Antibody recognition of an archaeal Lrp/AsnC family regulator

The surface this antibody Fv covers on its target, an Lrp/AsnC family transcriptional regulator from a Candidatus Bathyarchaeota archaeon, is made of two loops, parts of two helices and the start of a strand. It is rich in charged side chains. All structures and effects described here come from computation, not from experiment.

Target: MLEHFLSFLCSNQQISRSEGNCLEAYILLNAEPGRIWEVAEATLKIEGVKKAHAVAGQFDAVVYVEFPKMEDLGKIIEKIQHLKGVRGTQTLIAIPPTIRK

Starting design: VH: DVQLQESGPSLVKPSQTLSLTCSVTGDSVSSNSFSWIRKFPGNRLEYMGYVYGSGSTFYNPSLKSRISITRDTSKNQYYLDLNSVTTEDTATYYCANFDLEYWGQGTLVTVSA VL: DIVLTQSPATLSVTPGNSVSLSCRASQSILRLLHWYQQKSHESPRLLIKAASTRVSGIPSRFSGSGSGTDFTLSINSVETEDFGMYFCQQDYSSNDTFGGGTKLEIK

Structure prediction before any mutation:
């Protein structure tokens, strides 16, 4: 009995869409020099992470996530923060538009 | 070119604080991150934690209530404090860089009454 | 914690023969598995980083392979200076962990 049914992927459109809209967020992170690509690769294996980019500026990477519930966002952030070389994160939660197509 | 050297007492009594210093040359404590590791009798290695160049830290959860890792950027040193030691804290203590490529020579610390 | 299980615990070999050491992780750690050698009274020496990348100055008889959960260190034509302890280490998570070690000894 190995099933973990605590959450569904938003990218699994048949399951997630039947229960509501996917939420979106951008997780900005800083990483140890020389660890940015390992961190980015590791974040892409976390359920809900859709894109990860190394960036120039105040942050070292930007991670785009989709998730069904706010508690799932917390789990994604915790998993990212536990990756070695992650110095810190800041999360920007996308505000849904007032009018949708 | 990076060199690390541990220093501190070799004997500590139970319930006291174990305090060690790592002196770093060829690299900067203000810009880079550094670690503490220990090796118990019986060849078991345990990662204790690290300090970032910014001063932020990570501690092994098994040690979190007792451990403190700090630095002095003017001396290019970083430090280990382990509170409330017992005989089970007897080990060889190593300082190392973040990626564990450069290690100090190690210092044996015995905790004994 | 991510548990690393090394096998065998002891490996006896005649110099000139080849050996393989196993390290298994309790969850996927991608390729973030590193191999160290530690001889008596010495500090650990990094041999292989990121599963398969030999560190500069390490003899070519050492090689590493694997990803995910199963990793192997291979030593072709073991030399007398190769005897000692071998550890794997993961740094996928901030709480680094080490395997229990494999002792390579002369047969």
């Amino acid at each position: 009995m190995l099933e973990h049914f605590l959450s569904f992927l938003c990218s699994n459109q048949q399951i997630s869409r039947s229960e509501g809209n996917c939420l979106e967020a951008y997780i900005l992170l800083n990483a140890e020099p020389g660890r940015i690509w390992e961190v980015a690769e590791a974040t892409l294996k976390i359920e809900g992470v859709k894109k990860a980019h190394a960036v120039a500026g105040q942050f070292d990477a930007v991670v785009y996530v989709e998730f069904p519930k706010m508690e799932d966002l917390g789990k994604i952030i915790e998993k990212i923060q536990h990756l070695k070389g992650v110095r810190g994160t800041q999360t920007l939660i996308a505000i849904p538009p007032t009018i949708r197509k | 070119d990076v060199q690390l050297q541990e220093s501190g007492p070799s004997l500590v009594k139970p319930s006291q604080t174990l305090s060690l210093t790592c002196s770093v040359t060829g690299d900067s404590v203000s810009s880079n991150s550094f670690s503490w590791i220990r090796k118990f009798p019986g060849n078991r290695l345990e990662y204790m934690g690290y300090v970032y160049g910014s001063g932020s830290t990570f501690y092994n959860p098994s040690l979190k209530s007792r451990i403190s890792i700090t630095r002095d950027t003017s001396k290019n040193q970083y430090y280990l404090d382990l509170n409330s030691v017992t005989t089970e804290d007897t080990a060889t203590y190593y300082c190392a860089n973040f990626d564990l490529e450069y290690w100090g020579q190690g210092t044996l610390v015995t905790v004994s009454a | 914690d991510i548990v690393l299980t090394q096998s065998p615990a002891t490996l006896s070999v005649t110099p000139g023969n080849s050996v393989s050491l196993s390290c298994r992780a309790s969850q996927s750690i991608l390729r973030l598995l590193h191999w160290y050698q530690q001889k008596s009274h010495e500090s650990p020496r990094l041999l292989i980083k990121a599963a398969s990348t030999r560190v500069s100055g390490i003899p070519s008889r050492f090689s590493g392979s694997g990803s995910g959960t199963d990793f192997t260190l291979s030593i072709n034509s073991v030399e007398t200076e190769d005897f000692g302890m071998y550890f794997c280490q993961q740094d996928y998570s901030s709480n680094d962990t080490f395997g229990g070690g494999t002792k390579l000894e002369i047969k």

Numbering runs sequentially along each chain. Antibody residues are marked VH or VL, and unmarked residues belong to the target. At the outset, VL CDR3 follows the target from H82 to K84, VL CDR1 meets the helix bearing E38, A42 and K45, and VH covers the region around E32 and R87. Each step alters the reference, meaning the best design so far, and is compared with it.

The first step is VL D91E, in CDR3: a worse binder by prediction. The aspartate forms a salt bridge and a backbone hydrogen bond with R35 and rests against K84. With glutamate, the complex cannot be modelled reliably. Since the charge is unchanged, the extra methylene may be the difficulty, though there are no dependable contacts to confirm this.

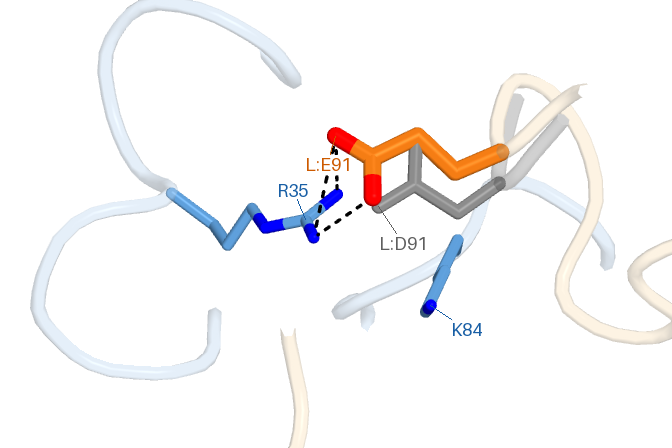
VL D91E beside R35 and K84, with the old side chain gray, the new one orange and target residues blue. Throughout, dashed lines are the polar contacts of just the one model drawn; only those that persist from model to model count as bonds in the text.

Variant VL S93L, in the same loop, behaves in the model as an improved binder. Serine only grazes H82 and K84, whereas leucine lies against H82. A larger nonpolar side chain probably covers histidine surface that serine leaves exposed. This variant becomes the reference.

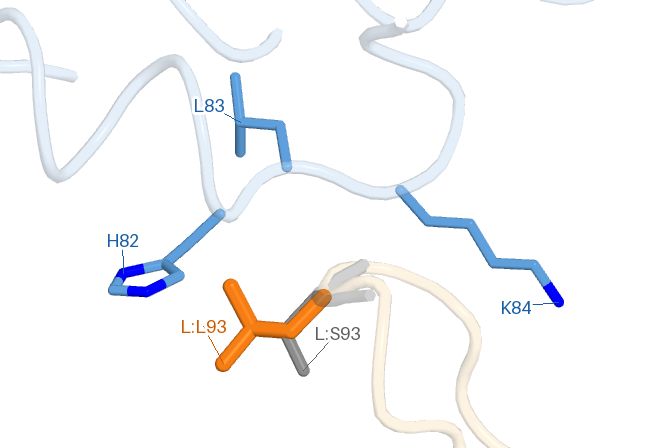
VL S93L with H82, L83 and K84.

Next door, VL S94K is a large predicted gain for binding. Serine contributes a main-chain hydrogen bond with H82. Lysine keeps it, leans on H82, and adds hydrogen bonds to the backbone of Q81 and V86. Its long arm and terminal ammonium group suit backbone carbonyls beyond a serine's reach. The gain comes even though VH F98 loses a backbone hydrogen bond to K84, and VL D91 and VL D96 lose close packing with that residue. The substitution is carried forward.

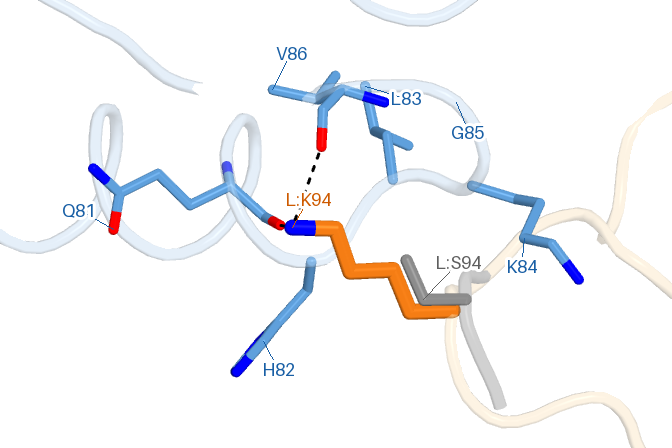
VL S94K with the target segment from Q81 to V86.

Given VL L93F and VL D96Y together, the variant is expected to fall far short of the reference. The leucine, which by now touches both H82 and L83, gives way to a ring that meets only H82. Tyrosine replaces the salt bridge between VL D96 and K84 with uncharged contact. The antibody shifts, separating VH Y50 from K84, VH Y52 from V86 and VL L30 from A42. Added bulk and lost charge are both plausible causes, and the substitutions cannot be judged separately.

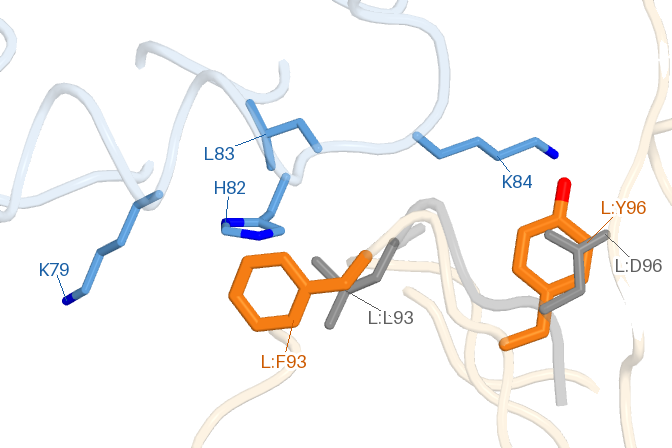
VL L93F and VL D96Y with K79, H82, L83 and K84.

VL D96E appears in the model to have essentially no effect on binding. Either acid forms the salt bridge with K84, and a new contact between VL K94 and L83 brings no evident benefit. The flexible target lysine can presumably accommodate both lengths. The reference keeps its aspartate.

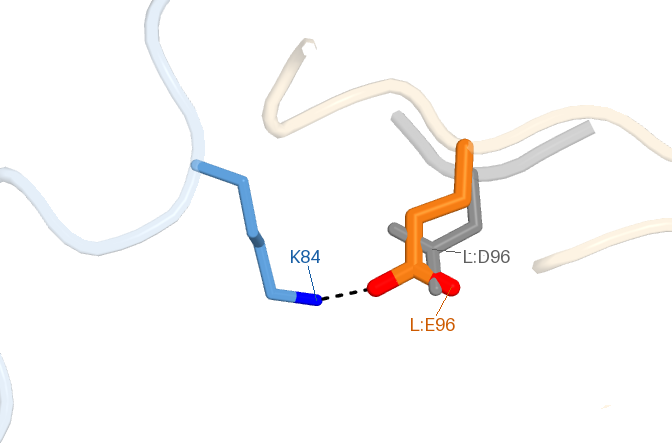
VL D96E opposite K84.

In VH CDR1 comes VH S33K: a much worse predicted binder. The serine's hydrogen bond to E32 becomes a salt bridge with added side-chain contact, which looks attractive in isolation. However, the antibody moves on the target, VH Y50 leaves K84, and VH Y52 loses its hold on both V86 and R87. The lysine seems too long to pair with E32 without displacing its neighbours.

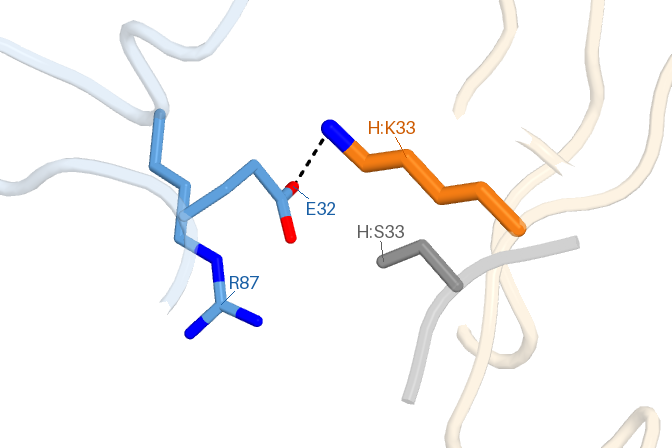
VH S33K with E32 and R87.

Variant VL Y92R, in CDR3, is modelled as a compromised binder. The main-chain hydrogen bond with K84 survives, but the tyrosine's contact with L83 does not. VH F98 gains contact with G85, while VH Y52 loses its bond to V86 and VL D91 comes close to the like-charged E38. Arginine is probably a poor substitute for a ring beside the nonpolar L83.

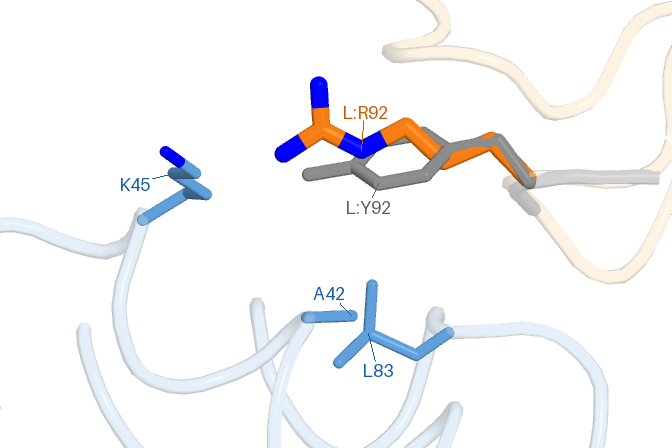
VL Y92R with A42, K45 and L83.

The pairing of VH S33K with VH D99T is a large predicted loss for binding. Lysine again bridges to E32, and the same contacts of VH Y50 and VH Y52 disappear. In CDR3, threonine gives up the salt bridge that VH D99 makes with R35 in the reference. Renewed contacts with K84 from VH F98, VL D91 and VL D96 do not compensate. Because the lysine alone is already very damaging in the model, the cost of the threonine remains uncertain.

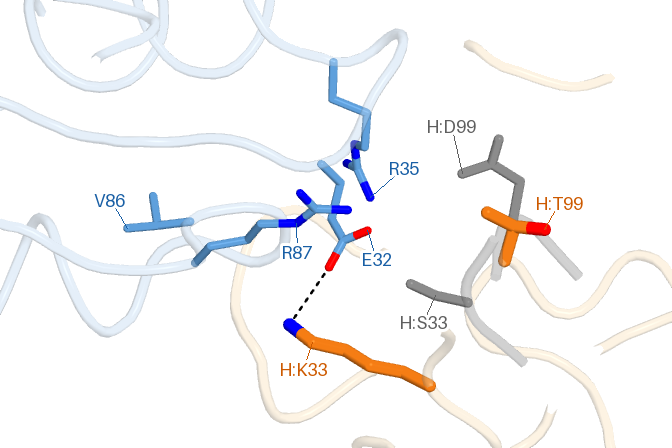
VH S33K and VH D99T with E32, R35, V86 and R87.

With VH Y52N and VH S54E in CDR2, the variant is expected to surpass the reference. Tyrosine lies against R87 and hydrogen-bonds to the V86 backbone, while the smaller asparagine bonds to E32 instead. Glutamate, replacing a serine with no lasting contact, runs alongside R87 and forms a salt bridge with it. The loop now offers a polar partner to each of two opposite charges, which may explain the gain, although neither substitution is tested alone. Both enter the reference.

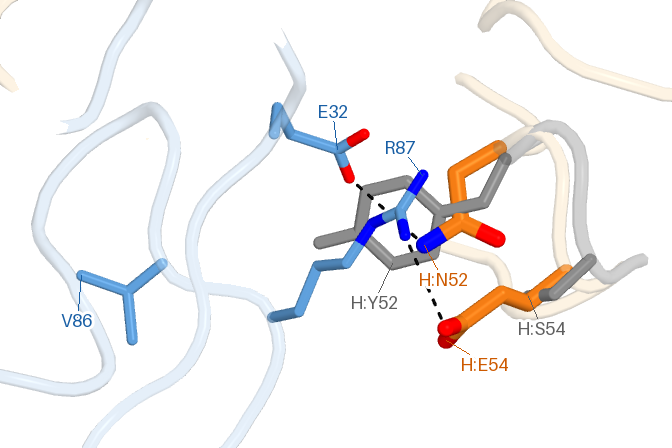
VH Y52N and VH S54E with E32, V86 and R87.

VH V29I with VH F34W appears to leave predicted binding about where it was. Neither CDR1 position makes sustained contact with the target before or after, so the added bulk has nothing there to engage. The reference stands.

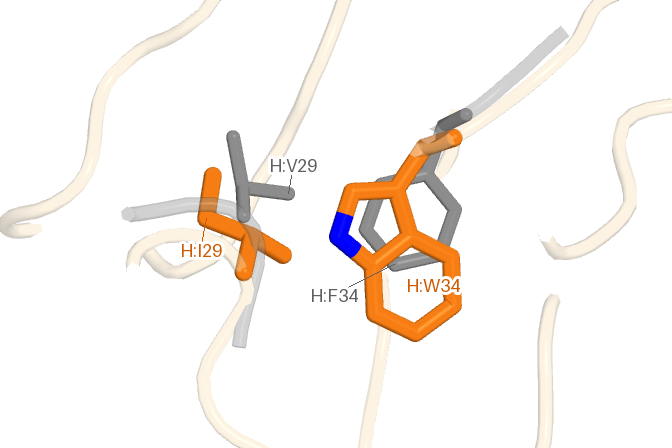
VH V29I and VH F34W, with no target residue near enough to be drawn.

Back in CDR2 are VH N52S and VH G53R: together, a worse binder in the model. Serine hardly reaches E32, so the asparagine's hydrogen bond is lost. Arginine gains contact with P33 but brings a positive charge close to R87, which glycine merely brushed. Elsewhere VH F98 meets G85 and VL L93 parts from L83. The missing bond, the repulsion or both could be responsible.

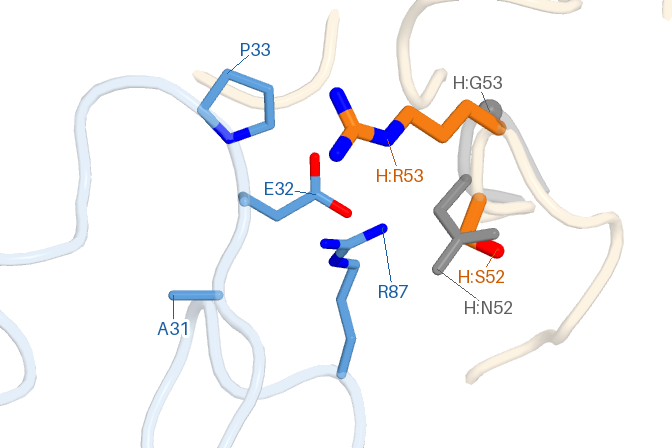
VH N52S and VH G53R with A31, E32, P33 and R87.

Variant VL Y92W behaves computationally as a severely compromised binder. Tryptophan retains the tyrosine's contact with L83 and its main-chain bond to K84, and extends to A42 and K45. Yet VL L30 loses A42 and VH N52 loses its bond to E32, while VH F98 gains G85. The larger ring may intrude on space that VL L30 already serves, so that touching more of the target makes for a poorer overall fit.

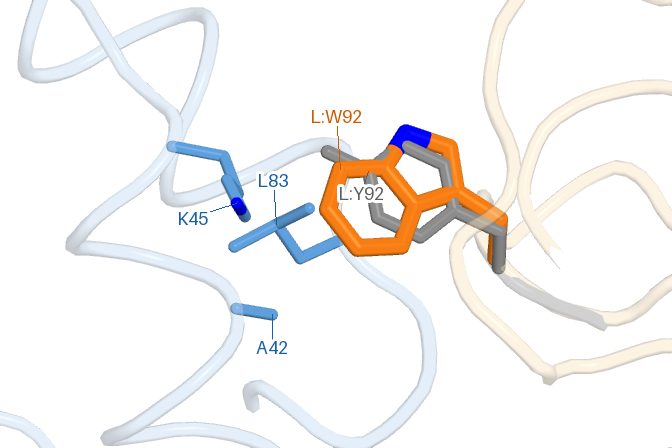
VL Y92W with A42, K45 and L83.

VL N95S is predicted to be binding-neutral. Although the position lies between two CDR3 residues that engage the target, neither asparagine nor serine makes a stable contact. The substitution is not retained.

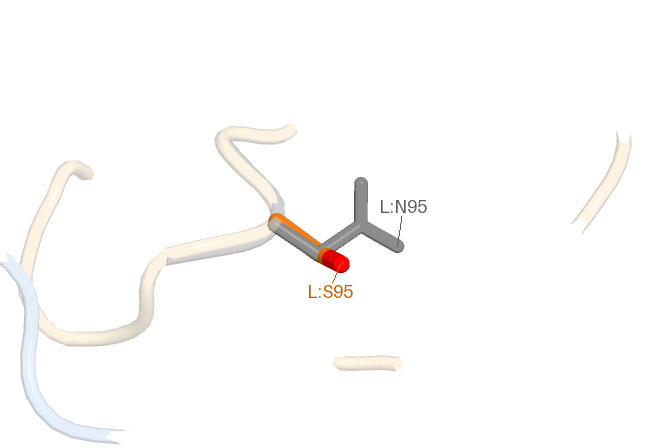
VL N95S, with no target residue close enough to be shown.

Given VH S33A, the variant is expected roughly to equal the reference. Alanine cannot make the serine's hydrogen bond and scarcely contacts E32, but VH N52 settles against that glutamate and VH F98 against G85. Taken with the lysine variants, this suggests that small size matters more here than the hydroxyl. Serine stays.

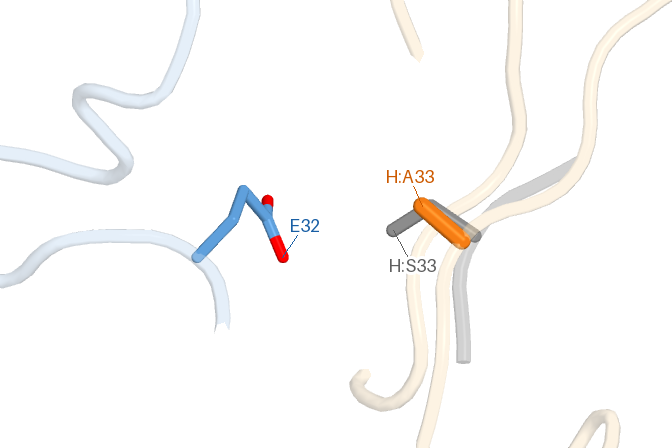
VH S33A beside E32.

VL L93D appears, by calculation, to impair binding to the target. Leucine fits against H82 and L83, whereas aspartate only skims them and forms no salt bridge with the nearby K84. VH F98 picks up G85, without rescuing the variant. As with the original serine, a short polar side chain seems to leave this patch poorly covered.

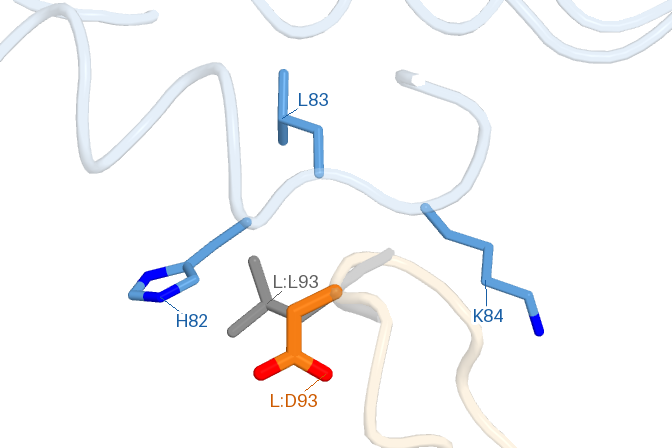
VL L93D with H82, L83 and K84.

The best design overall carries VL S93L, VL S94K, VH Y52N and VH S54E, and is predicted to bind far better than the starting design, with a confidently modelled interface.

Final design: VH: DVQLQESGPSLVKPSQTLSLTCSVTGDSVSSNSFSWIRKFPGNRLEYMGYVNGEGSTFYNPSLKSRISITRDTSKNQYYLDLNSVTTEDTATYYCANFDLEYWGQGTLVTVSA VL: DIVLTQSPATLSVTPGNSVSLSCRASQSILRLLHWYQQKSHESPRLLIKAASTRVSGIPSRFSGSGSGTDFTLSINSVETEDFGMYFCQQDYLKNDTFGGGTKLEIK

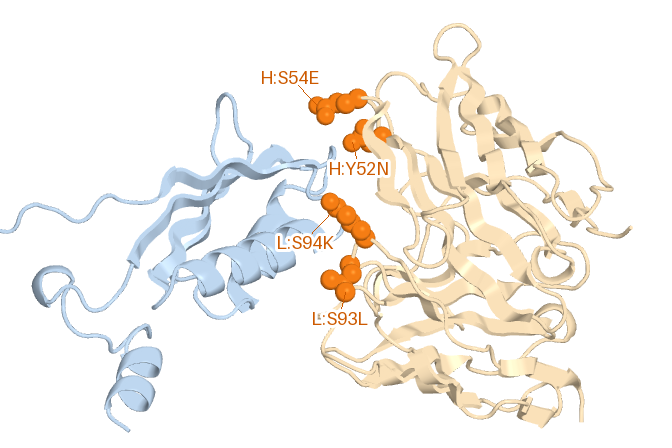
The whole final complex, with the target pale blue, the antibody pale orange and side chains that differ from the start as orange spheres.

The predictions favor an interface built around VL CDR3 and the target stretch from Q81 to V86. They call for tyrosine at VL 92 against L83, leucine at VL 93 over H82 and L83, and lysine at VL 94 to reach the backbone of Q81 and V86. Acids answer the target's basic residues: VL D91 and VH D99 at R35, either aspartate or glutamate at VL 96 for K84, and VH E54 at R87. The last of these is favored together with VH N52, which bonds to E32, and VH 33 is best kept small. VH Y50, VH F98 and VL L30 supply the surrounding packing, though they are never varied.

The changes to avoid, on these predictions, are a longer acid at VL 91, arginine or tryptophan at VL 92, a short polar residue at VL 93 and lysine at VH 33. Paired aromatics at VL 93 and 96 are also disfavored, as is serine at VH 52 combined with arginine at VH 53. A new salt bridge or a broader contact seems to be of little value when it unsettles the fit of the other loops.